Researcher: The target is Coenzyme Q-binding protein COQ10 START domain-containing protein, from unclassified Gemmatimonadota.

Target sequence: MSATPGIAGRDEYRAMYMVDEIEMKAPLELCFRAGADVERWPEILPHYRWVRFHRKNDFGEGRVEMAARRNFGPLAYPVWWVSEMETDEERPAVLYRHVAGVTTEMDVEWSFEELGSGSTGVRIIHAWRDGPGWPLPRQLTRAISSAVIGPVFIHHVAGRTLRGIRDHVENPSTVNKR

Starting minibinder: NLDRYRGKMRTIVPTRLGDSPVEITVDVPADEKDPDASAKKVGKELYDKLVEKAKEYLEKQAQ

Co-folded model of the target and the binder:
């Protein structure tokens, strides 16, 4: 049984439930490793500045701090969070619960599905019950989450992450240098 | 299924308008070279589709 709760039913996540998915023309194991080996992300994803485990077990799971940027023209808006991270080798999946930052309490799941012909479907779910812990009514923080935080920040960062990992795993010379 | 994924990046937002479940899907080309442009397009299309579905819902409630 996973110590990190998985994504619950959609109805619990009143603030946001967003699914992003893409094909990666690469074997599932390669896509899974690129998605789970988050310490390499600053090397292969330009929008990540650092990834630092505060605690990491022998399976590559633990508490991980991530810092990235979301650019708005000349402004580089910093985004930052800390998550409890687990991997599930059998599904396979990478699971997060955010424990610090604006997105505290957000659940995130990466899943991987063989599509045949050497391709993998990669899906990220971001799910958030109540939105940010700001001193505002819950209906307002939920609305801000679904209308603004999700489309402007969450999708933008996740979409760049998915495309960047796809480009990395689809490049035979880059993969072979490992 | 490979057809679901072929040539696209897909964003899916299941939501509700009143008691009515609504699912908004936005597809963009997977080969778009500018990720910022792709992300802006998805955000705009999510907003536009939500507004259109909200208008339809409100019109039905007024009838």
């Amino acid at each position: 049984m996973s110590a990190t709760p998985g994504i619950a039913g959609r109805d619990e996540y009143r603030a946001m439930y967003m699914v992003d998915e893409i094909e990666m023309k690469a074997p599932l194991e390669l896509c899974f490793r690129a998605g789970a080996d988050v310490e390499r992300w600053p090397e292969i994803l330009p929008h990540y500045r650092w990834v630092r485990f505060h605690r990491k077990n022998d399976f590559g799971e633990g508490r991980v701090e991530m810092a990235a940027r979301r650019n708005f023209g000349p402004l580089a808006y910093p985004v930052w969070w800390v998550s409890e991270m687990e991997t599930d080798e059998e599904r396979p999946a990478v699971l997060y619960r955010h424990v610090a930052g604006v997105t505290t309490e957000m659940d995130v799941e990466w899943s991987f599905e063989e599509l045949g012909s050497g391709s993998t479907g990669v899906r990220i779910i971001h799910a958030w019950r109540d939105g940010p812990g700001w001193p505002l009514p819950r209906q307002l923080t939920r609305a801000i989450s679904s209308a603004v935080i999700g489309p402007v920040f969450i999708h933008h960062v996740a979409g760049r992450t998915l495309r960047g990992i796809r480009d990395h795993v689809e490049n035979p010379s880059t993969v072979n240098k490992r | 299924n490979l057809d679901r994924y072929r040539g696209k990046m897909r964003t899916i937002v299941p939501t509700r308008l009143g008691d009515s479940p609504v699912e908004i899907t936005v597809d963009v080309p997977a080969d778009e070279k500018d990720p910022d442009a792709s992300a802006k397009k998805v955000g705009k299309e999510l907003y536009d589709k939500l507004v259109e579905k909200a208008k339809e819902y409100l019109e039905k409630q007024a009838q």

Modeller: All structures and binding effects here are predicted from modelled interfaces, not measured.

Researcher: What's the likely effect of the binder mutations Y5W, V13I and P14W?

Modeller: Likely a gain in binding, making this the current lead. Loop residue W5 keeps tyrosine's contacts and adds target E113, V122 and R123. In the first strand, I13 settles against target M18, while W14 forms a backbone hydrogen bond with target Y17. Replacing proline, which lacks an amide hydrogen, may extend strand pairing, but no mutation can be credited alone.

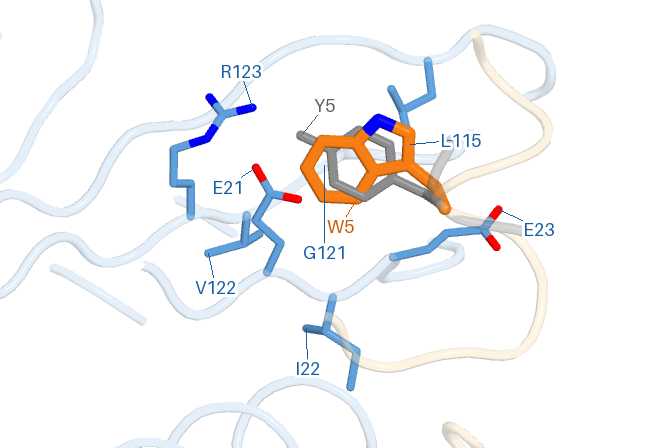
Y5W beside target E21, I22, E23 and R123, with the old side chain gray, the new one orange and target residues blue. Each close-up shows one of several predicted models, with close polar atoms joined by dashes; the description keeps to bonds found in a majority of the models.

Researcher: What is the expected binding outcome of G7Y, M9V and E32Y?

Modeller: Probably greatly diminished binding. In the lead, M9 rests against target D20, I22 and G159, E32's backbone bonds to target R163, and G7 grazes target E23. This candidate cannot be placed reliably, so the cause is unclear.

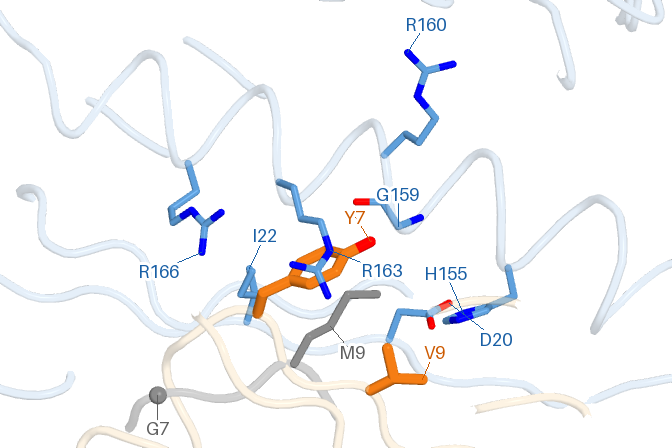
M9V and G7Y overlaid on the earlier design's pose, near target D20, I22 and G159.

Researcher: True or false: relative to the current lead, A30Y would favor binding.

Modeller: False; it is predicted to disfavor binding. Tyrosine lies against target R163 and R166, but this loop position loses its backbone hydrogen bonds to both. The ring may crowd the arginines away.

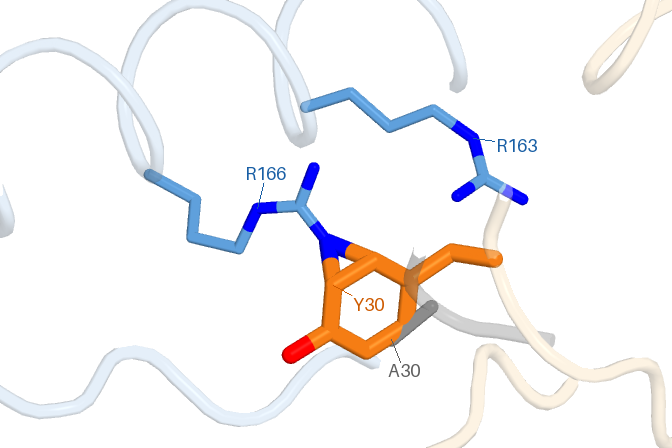
A30Y with target R163 and R166.

Researcher: How would you rate R4E for binding?

Modeller: Neutral, most likely, so it is not kept. This loop position loses a salt bridge to target E21 but also escapes the like charge of target R123. The two effects may cancel.

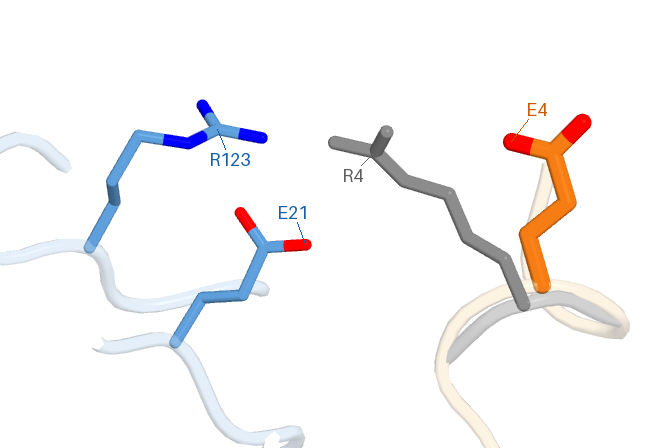
R4E with target E21 and R123.

Researcher: Are D36S, S38Q and V42A together favorable or unfavorable?

Modeller: Unfavorable, by prediction. Along the binder's helix, S36 still bonds to target H156 but loses the salt bridge to target R70. Q38 touches target H155 without serine's hydrogen bond, and A42 no longer reaches target P151 or H155. Any of these losses could matter.

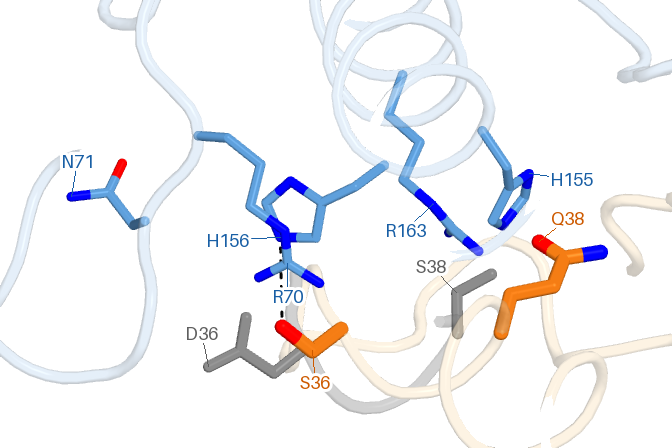
D36S and S38Q with target R70, H155 and H156.

Researcher: What's the likely effect of R16S, V28I and S38E?

Modeller: Likely a loss in binding. S16 gives up both packing and charge repulsion with target R14, while position 28 still only skims target R163. E38 trades the hydrogen bond to target H155 for a salt bridge with R163. The better charge pairing apparently fails to repay what is lost.

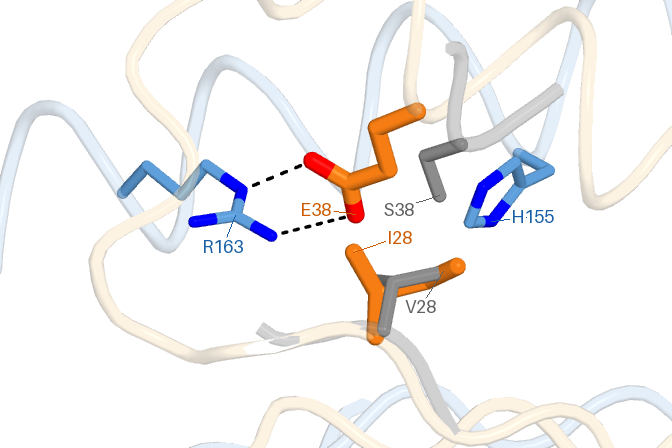
S38E and V28I with target H155 and R163.

Researcher: What binding outcome do you expect from T15V?

Modeller: Probably improved binding, and this candidate becomes the current lead. This strand position exchanges a hydrogen bond to target S146 for packing against target M16. Valine replaces threonine's hydroxyl with a methyl, suggesting that this patch prefers a nonpolar partner, though contacts also shift elsewhere.

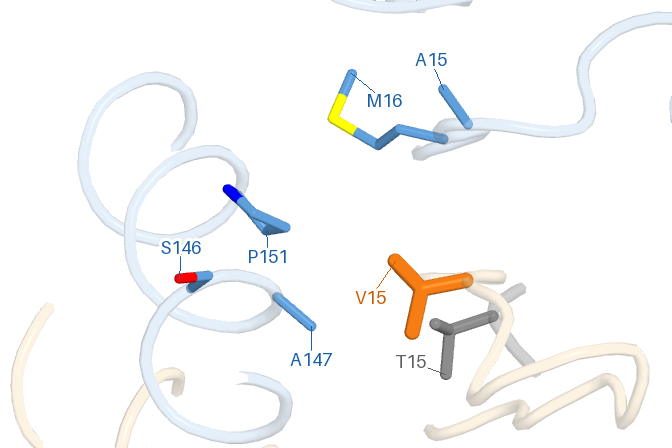
T15V with target M16, S146 and A147.

Researcher: True or false: adding I12T would favor binding.

Modeller: False; predicted binding is about the same, so I12 stays. Both residues hydrogen-bond to target V19 backbone to backbone, which probably depends little on their side chains.

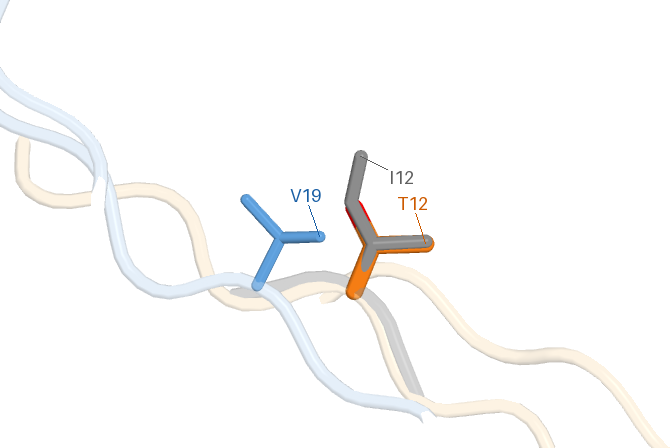
I12T with target V19.

Researcher: Rate P35E as a modification.

Modeller: Neutral, most likely, and not retained. Glutamate sits against target H156 and R160 as proline does in this helix position, gaining no salt bridge despite the nearby arginine.

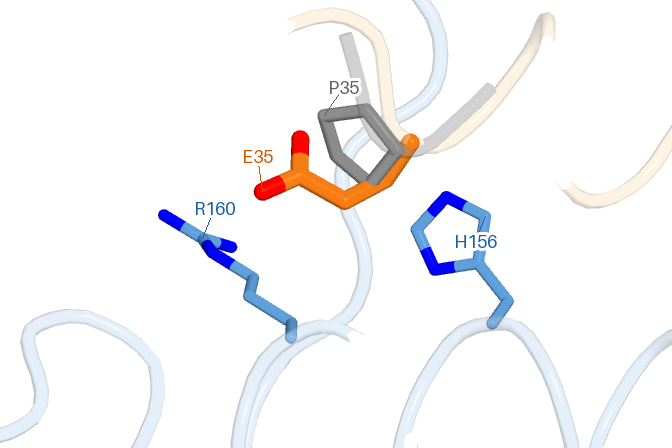
P35E with target H156 and R160.

Researcher: Is K33Y favorable or unfavorable for binding?

Modeller: Neither; it looks neutral in the prediction, so K33 stays. The loop lysine has no stable partner, whereas tyrosine reaches target G159 and R163. Binder M9 loses those same contacts, so one side chain may simply displace another.

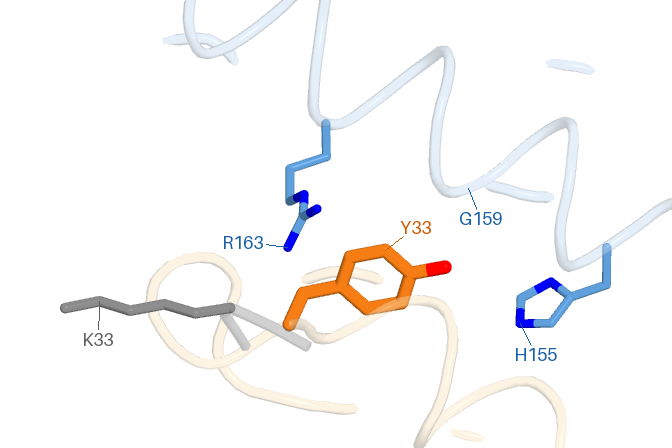
K33Y near target H155, G159 and R163, with the old binder overlaid on the new pose.

Researcher: What's the likely effect of R10Q, L17I and L50F?

Modeller: Likely a loss in binding. Q10 keeps the backbone bond to target E21 but not the packing, and I17 loses leucine's contact with target L140. F50 still meets target I144, though binder Y47 leaves target V148. Poorer fit against this hydrophobic helix is plausible, but no mutation is isolated.

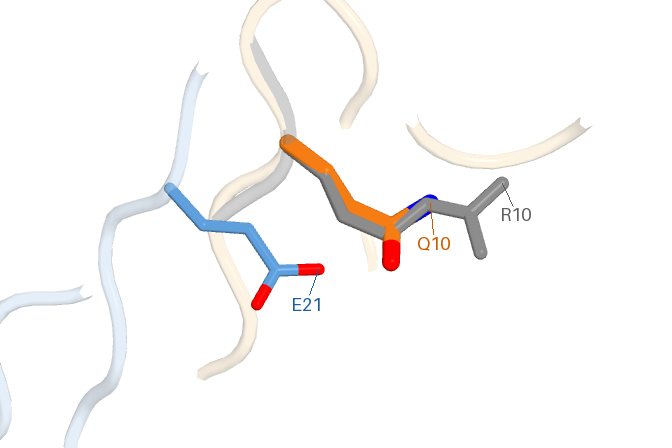
R10Q with target E21.

Researcher: What is the expected outcome of V15I, V28N and L50S?

Modeller: Probably unchanged binding, so the lead stands. I15 keeps target M16 and adds A147, N28 remains at the fringe of target R163, and S50 still touches target I144. Small gains and losses could be masking each other.

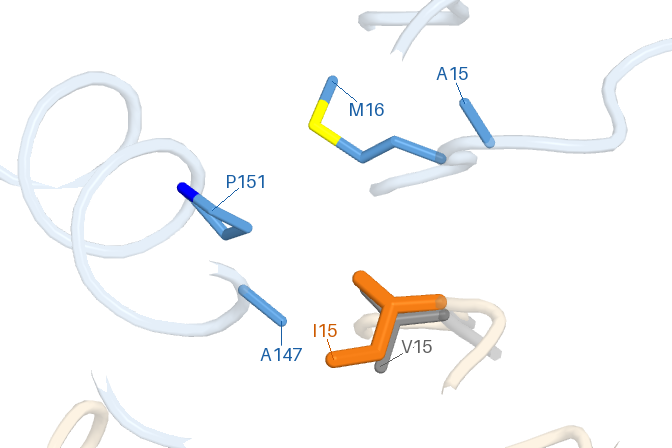
V15I with target M16, A147 and P151.

Researcher: True or false: M9Y would favor binding.

Modeller: False; binding is expected to stay level, and M9 remains. Tyrosine keeps methionine's contacts with target I22, G159, L162 and R163, adding hydrogen bonds to target D20 and the G159 backbone. The cost of stripping water from these polar groups may offset the new bonds.

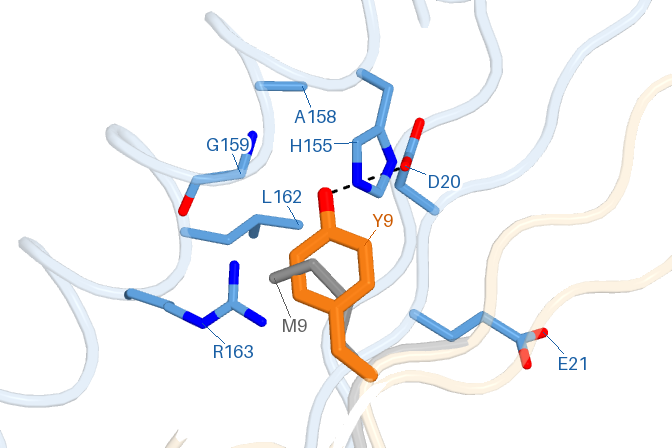
M9Y with target D20, H155, G159 and L162.

Researcher: How do R10I, V15M and Y47H rate together?

Modeller: Neutral, most likely, so none is kept. I10 preserves the backbone bond to target E21, and M15 moves from target M16 to A147 and P151, still nonpolar company. On the helix, H47 keeps target I144 but loses V148.

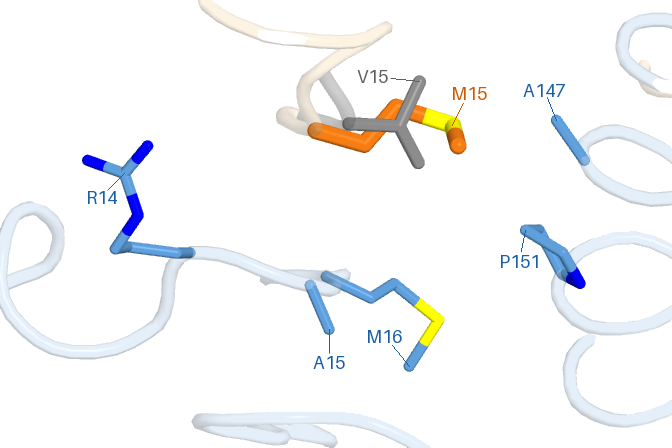
V15M with target M16, A147 and P151.

Researcher: Are I13V, W14Q and E45K favorable or unfavorable?

Modeller: Neither; they are predicted to be neutral. V13 retains target M18 and P151, and position 45 has no lasting contact either way. Q14 loses tryptophan's packing against target R10 and Y17 but keeps the backbone bond, suggesting that strand pairing matters more than the ring.

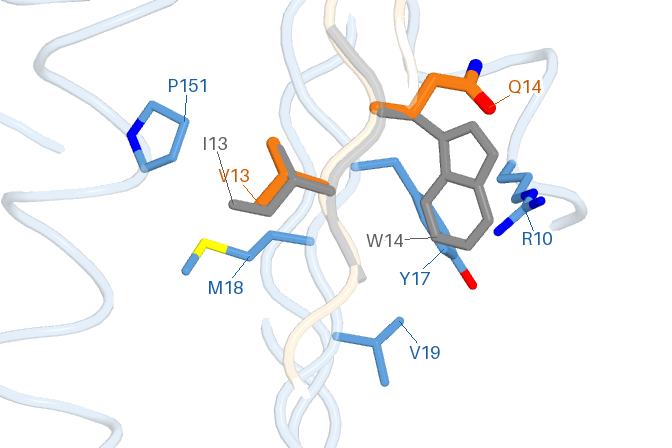
W14Q and I13V with target R10, Y17, M18 and P151.

Researcher: Which design is best overall?

Modeller: The one carrying Y5W, V13I, P14W and T15V, which is predicted to bind far better than the start.

Final sequence: NLDRWRGKMRTIIWVRLGDSPVEITVDVPADEKDPDASAKKVGKELYDKLVEKAKEYLEKQAQ

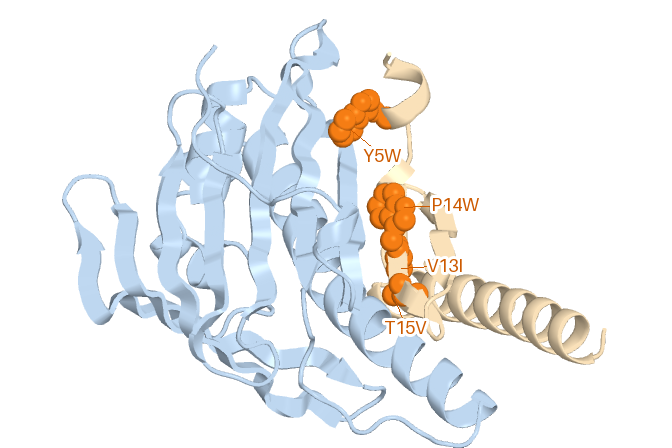
The final complex, with the target pale blue, the binder pale orange and side chains changed from the start as orange spheres.

Researcher: What does this target want from a binder?

Modeller: The predictions favor a strand whose positions 10, 12 and 14 pair with the backbones of target E21, V19 and Y17. Side chains there can vary, though proline at 14 looks best avoided. They favor a nonpolar residue at 15 and, on evidence from combined mutations, tryptophan at 5. Methionine or tyrosine suits position 9, and small alanine at 30 preserves backbone bonds to target R163 and R166.

Binder L17, S38 and V42 seem worth keeping, although their replacements fare poorly only in company with other mutations. Avoid a bulky ring at 30 and the combination of G7Y, M9V and E32Y, and do not assume that extra contacts or better charge pairing will raise predicted affinity.